# Design review: a minibinder against a TfoX C-terminal domain

The starting design was a 93-residue minibinder that laid its second and third helices against a bacterial TfoX C-terminal domain-containing protein.

Starting design: NQVEEQLRKLREFRKILPQFKKYALEYIALRRGGATNEEAEPIYKEAKGYLAQLEDYAAAAFNHYYDEEIREAFIEEYEVANDLDSEMIRLAQ

Target: MNRIVADDNRKISEMRNLGPACEGDLNAVGIRTADQLKKLGAEDAFVQMLIGRKKQGRSGKCCNAAYLYALYGAIHDIDWRELPEGKKQHFKTLTAEMRASGQFV

Binder helix 2 covered target W80 and R81 and set its F62 among target C22, A66 and Y67. Helix 3 presented acidic side chains to target R53, R58, K61, K92 and R99.

Nothing was measured in a lab: every structure and outcome was computed. Each step edited the best design so far, called the template.

## Step 1: E55M/F62L

On helix 2, E55 lay against target W80 and R81, while F62 touched target C22, A66 and Y67 and shared a backbone hydrogen bond with G19. With E55M/F62L, the binder was predicted to hold the target about as tightly as the template, which was retained. M55 kept target W80 and L62 kept target C22 and Y67, suggesting that these hydrophobic replacements preserved enough packing.

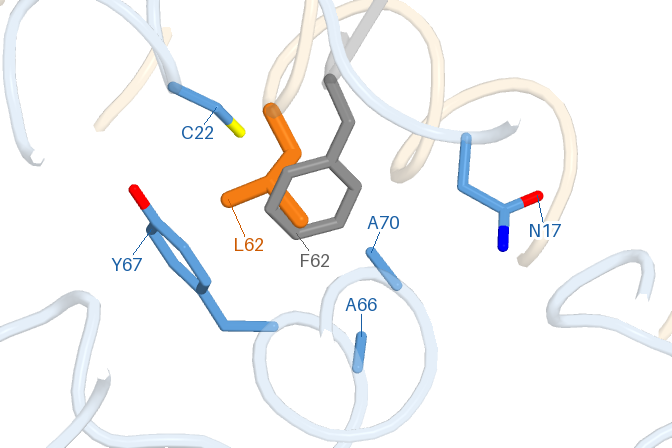
F62L, with the old side chain gray, the new one orange and target N17, C22, A66, Y67 and A70 blue. Here and below, any dashes link polar atoms that lie close in one sampled model; the text follows the consensus of the predictions, so the two can differ.

## Step 2: Y78R/E79F

On helix 3, Y78 rested on target A66, and E79 formed a salt bridge with target R99. Following Y78R/E79F, the target was expected to be bound worse than by the template. The variant could not be placed reliably, so contacts offered no explanation.

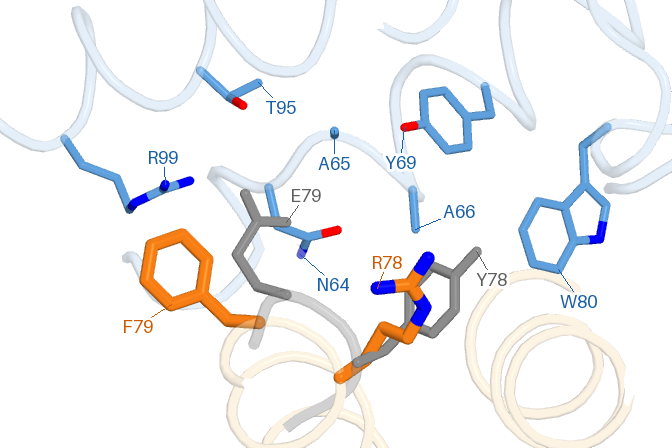
Y78R/E79F laid onto the earlier design's pose, near target A66, W80 and R99.

## Step 3: E55K/F62S

E55 bordered target W80 and R81, and F62 sat among target C22, A66 and Y67. The computed effect of E55K/F62S was much weaker binding. No dependable pose emerged. Serine may have been too small and polar, and lysine may have repelled target R81.

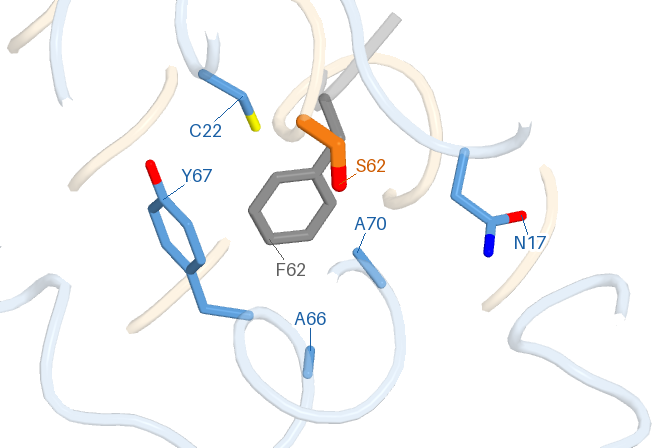
F62S laid onto the earlier design's pose, near target C22, A66 and Y67.

## Step 4: Y78F/N82Y

Y78 touched target A66, and N82, a helical turn along, touched target K92. With Y78F/N82Y, affinity was predicted to decrease. The binding arrangement was uncertain, and either the missing hydroxyl at 78 or the added bulk at 82 could have been responsible.

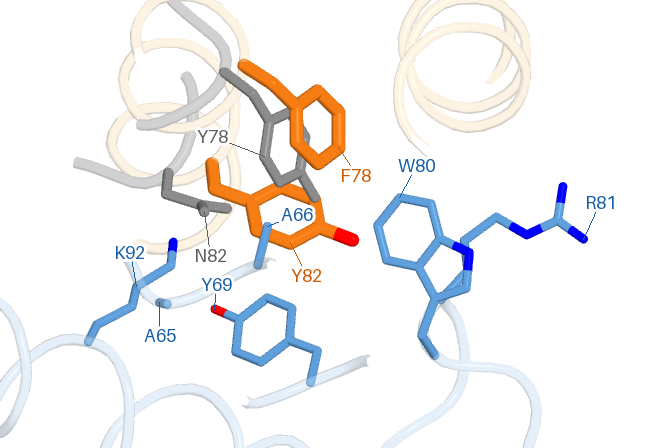
Y78F/N82Y near target A66, Y69, W80 and K92.

## Step 5: E72H/N82Y

E72 on helix 3 formed a salt bridge with target R53, hydrogen-bonded to S59 and touched K61, while binder N82 met target K92. The E72H/N82Y variant was modelled as binding more loosely than the template. Its placement was unresolved, though removing an acid from a basic patch was a plausible cost, as was tyrosine's bulk.

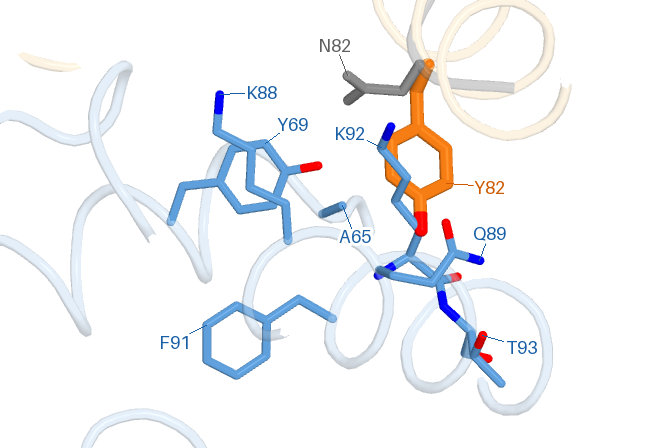
N82Y laid onto the earlier design's pose, near target Y69, Q89 and K92.

## Step 6: E72H/E76Q

E72 engaged target R53, S59 and K61, and E76 formed a salt bridge with that same lysine. Following E72H/E76Q, the target was predicted to be bound less well. There was no reliable pose to inspect, but losing both negative charges probably weakened attraction to this basic patch.

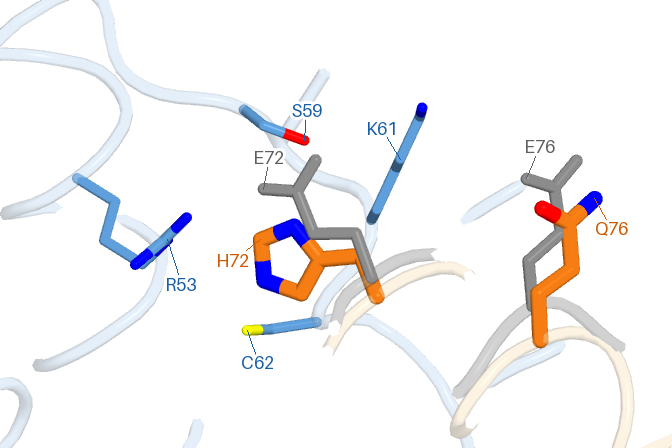
E72H/E76Q near target R53, S59, K61 and C62.

## Step 7: N63K/Y65D

N63, late in helix 2, hydrogen-bonded to the backbone of target L18, and Y65 in the following loop leaned on target P20. The predicted effect of N63K/Y65D was much stronger binding, and the variant became the template.

K63 bonded to the backbone of target S13, M15 and L18, while D65 stayed on target P20. Elsewhere, binder I89 reached target E85 and Q89, and binder R71 lost its salt bridge to target D25. Lysine's charged tip suits clustered backbone carbonyls, a likely source of the gain, although D65 may also have helped.

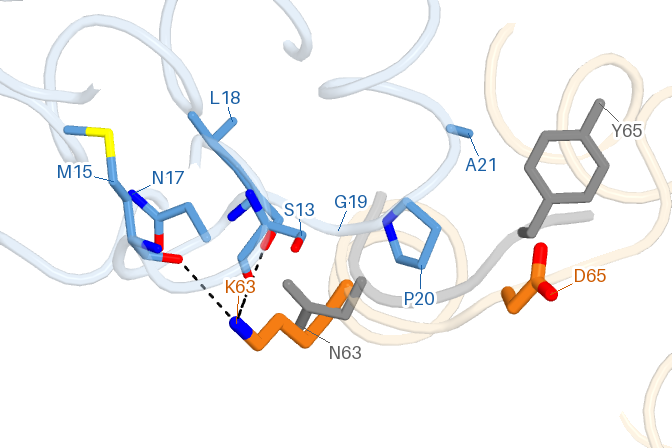
N63K/Y65D near target S13, M15, L18 and P20.

## Step 8: K63R/E76Q

K63 held the backbone of target S13, M15 and L18, and E76 paired with target K61. With K63R/E76Q, affinity was expected to fall. R63 merely rested on target N17, and Q76 touched target K61 without the salt bridge. Arginine's broad tip may have fitted the carbonyl cluster poorly, but its effect was not isolated.

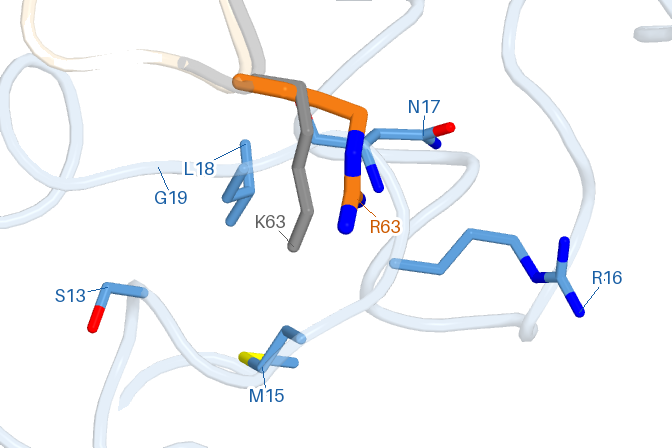
K63R near target S13, M15, N17 and L18.

## Step 9: F62A/N82D

F62 nestled against target C22, A66 and Y67, and N82 touched target K92. Carrying F62A/N82D, the binder was predicted to grip the target more loosely. A62 made no consistent contact, and neighbouring K63 lost its bonds to target S13 and M15. D82 gained a hydrogen bond to target Y69 and a salt bridge to K92, so losing the ring was the likelier cost.

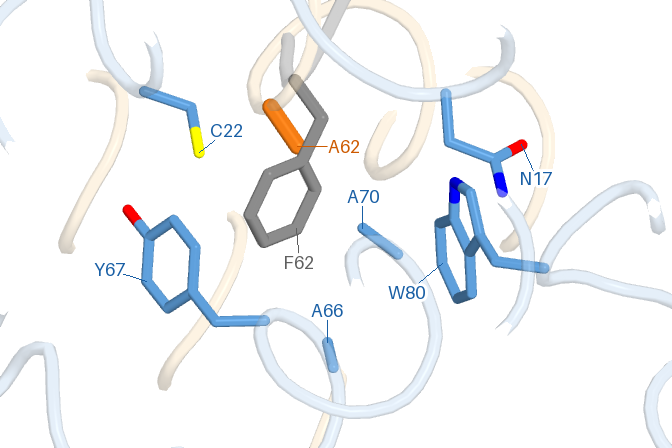
F62A near target C22, A66, Y67 and W80.

## Step 10: E55D/A59V

E55 and A59 both lay against target W80 and R81, and in this template E55 also paired with target K88. Following E55D/A59V, the target was expected to be bound far worse. D55 kept only target R81, V59 kept alanine's partners, and binder F62 and K63 lost bonds to target G19 and S13, respectively. Aspartate may have been too short, or branched valine may have nudged helix 2 out of place.

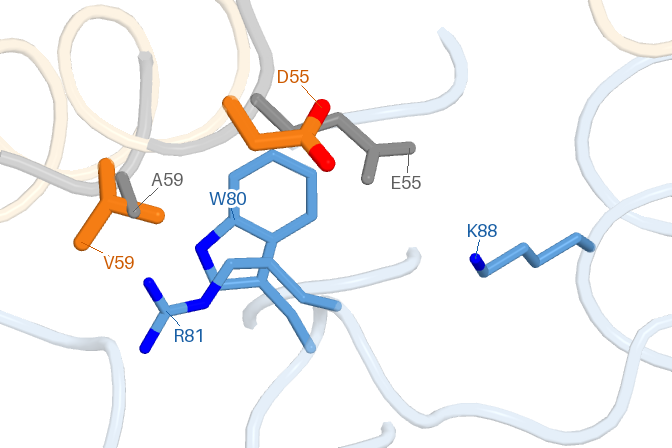
E55D/A59V near target W80, R81 and K88.

## Step 11: E55R/D65N

E55 contacted target W80, R81 and K88, while D65 sat on target P20. The modelled effect of E55R/D65N was much weaker binding. No trustworthy pose resulted. Repulsion from target R81 and K88 would fit both this arginine and the lysine of step 3, though neither was tried alone.

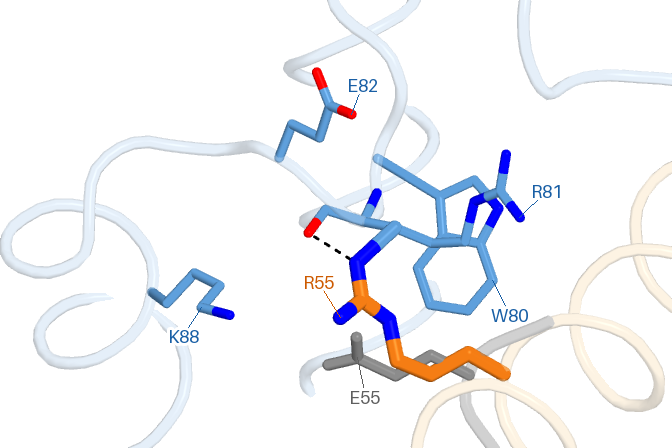
E55R near target W80, R81, E82 and K88.

## Step 12: E79S/N82D

E79 touched target N64, bonded to the backbone of A65 and paired with R99, while binder N82 rested on target K92. With E79S/N82D, affinity was predicted to increase, and this became the template.

S79 hydrogen-bonded to target N64, giving up the R99 salt bridge. D82 again bonded to target Y69 and paired with K92. A short acid seemed well matched to that hydroxyl and amine, although serine's share of the gain was unknown.

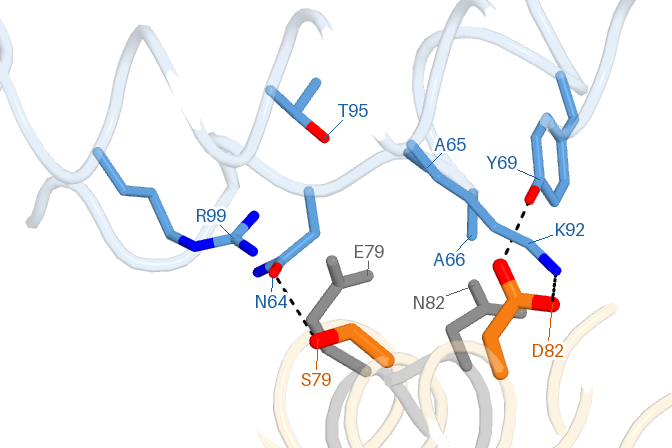
E79S/N82D near target N64, Y69, K92 and R99.

## Step 13: A59L/E76D

A59 faced target W80 and R81, and E76 lay against target K61. The A59L/E76D variant was computed to bind far more loosely. D76 kept target K61 and L59 touched target A66 and W80, but binder F62 lost both of those partners and its bond to target G19. Leucine probably crowded the ring aside, consistent with limited room at 59 in step 10.

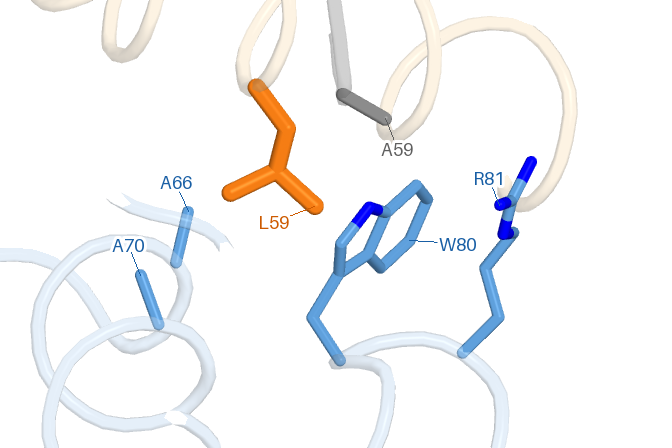
A59L near target A66, A70, W80 and R81.

## Step 14: F62Y/E68I

F62 was surrounded by target C22, A66, Y67, A70 and W80, and E68 on helix 3 formed salt bridges with target R53 and R58. Following F62Y/E68I, the target was predicted to be bound much less well. Y62 bonded to target N64 but left A70 and W80, while binder I68 only grazed target R58. The lost charge pairing, a hydroxyl in a largely nonpolar site, or both could have been responsible.

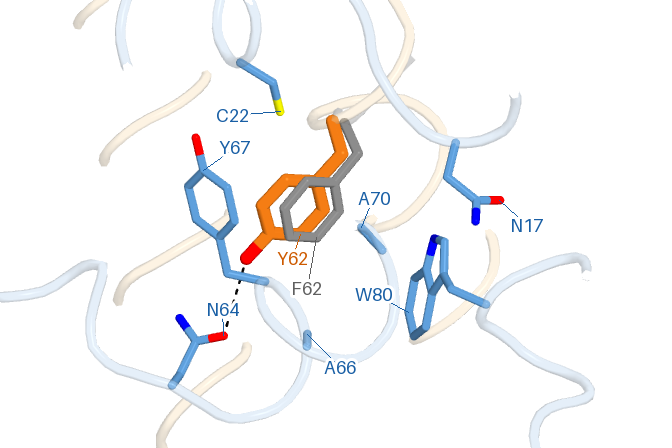
F62Y near target C22, N64, A66, Y67, A70 and W80.

## Step 15: A58V/I75L

A58 on helix 2 touched target W80, and I75 on helix 3 touched target C62 and N64. The expected effect of A58V/I75L was much stronger binding, and both edits entered the template.

V58 stayed on target W80, and L75 left target C62 but added a backbone hydrogen bond with N64. Binder E55 regained target W80, and binder D83 paired with target K92. Valine may have covered the tryptophan more fully while leucine let helix 3 settle, but the contributions could not be separated.

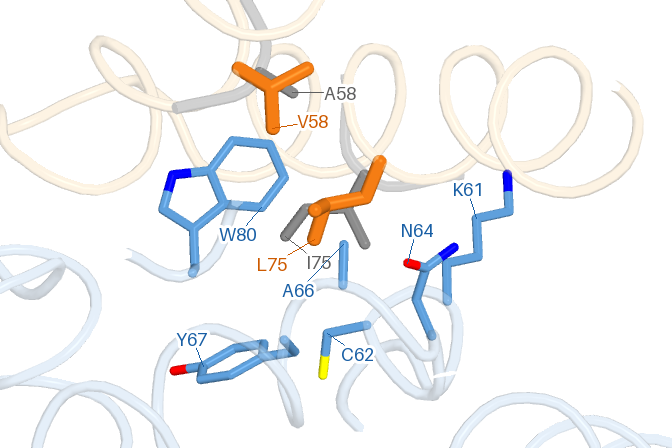
A58V/I75L near target C62, N64 and W80.

## Step 16: Y66V/E76N

Loop residue Y66 only brushed target A21, and E76 by now scarcely reached target N64. With Y66V/E76N, predicted affinity stayed about level, and the template was kept. V66 remained peripheral, while N76 bonded to target N64 and the backbone of K61. Such bonds may only have replaced bonds to water.

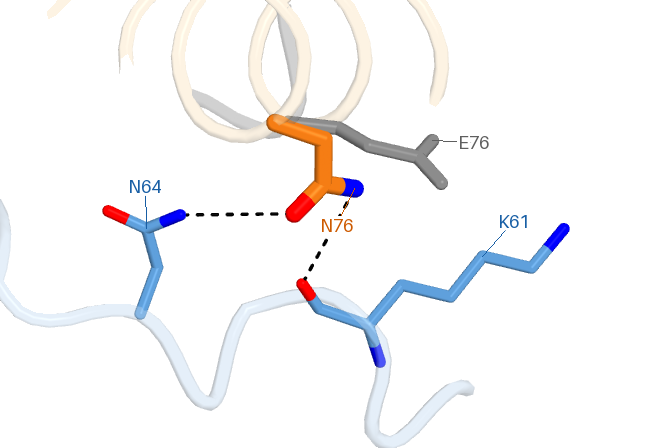
E76N near target K61 and N64.

## The resulting design

The best design came from step 15. It carried A58V/N63K/Y65D/I75L/E79S/N82D, had a confidently modelled interface and was predicted to bind far better than the start.

Final design: NQVEEQLRKLREFRKILPQFKKYALEYIALRRGGATNEEAEPIYKEAKGYLAQLEDYVAAAFKHDYDEEIREAFLEEYSVADDLDSEMIRLAQ

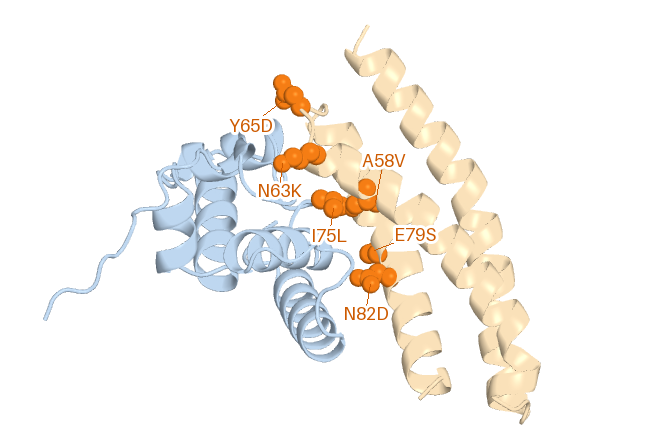
The whole final complex, with the target pale blue, the binder pale orange and side chains that differ from the start as orange spheres.

## What this target wants

Because edits came in pairs, preferences at single positions remained inferences. On binder helix 2, the predictions favored valine at 58 and a small alanine at 59 against target W80, phenylalanine at 62 in the adjoining hydrophobic site, and lysine at 63 for the backbone of target M15 and L18. Glutamate suited 55, although methionine there was tolerated alongside leucine at 62. Aspartate suited loop position 65.

On helix 3, they favored glutamates at 68 and 72 facing the basic patch around target R53, leucine at 75 and serine at 79 near target N64, tyrosine at 78 against target A66 and W80, and aspartate at 82 for target Y69 and K92. Binder positions 66 and 76 looked more permissive in the final design.

The predictions argued against a positive charge or shorter acid at 55, extra bulk at 59, small or hydroxyl-bearing residues at 62, arginine at 63, tyrosine at 82, and removing the acids at 68 or 72.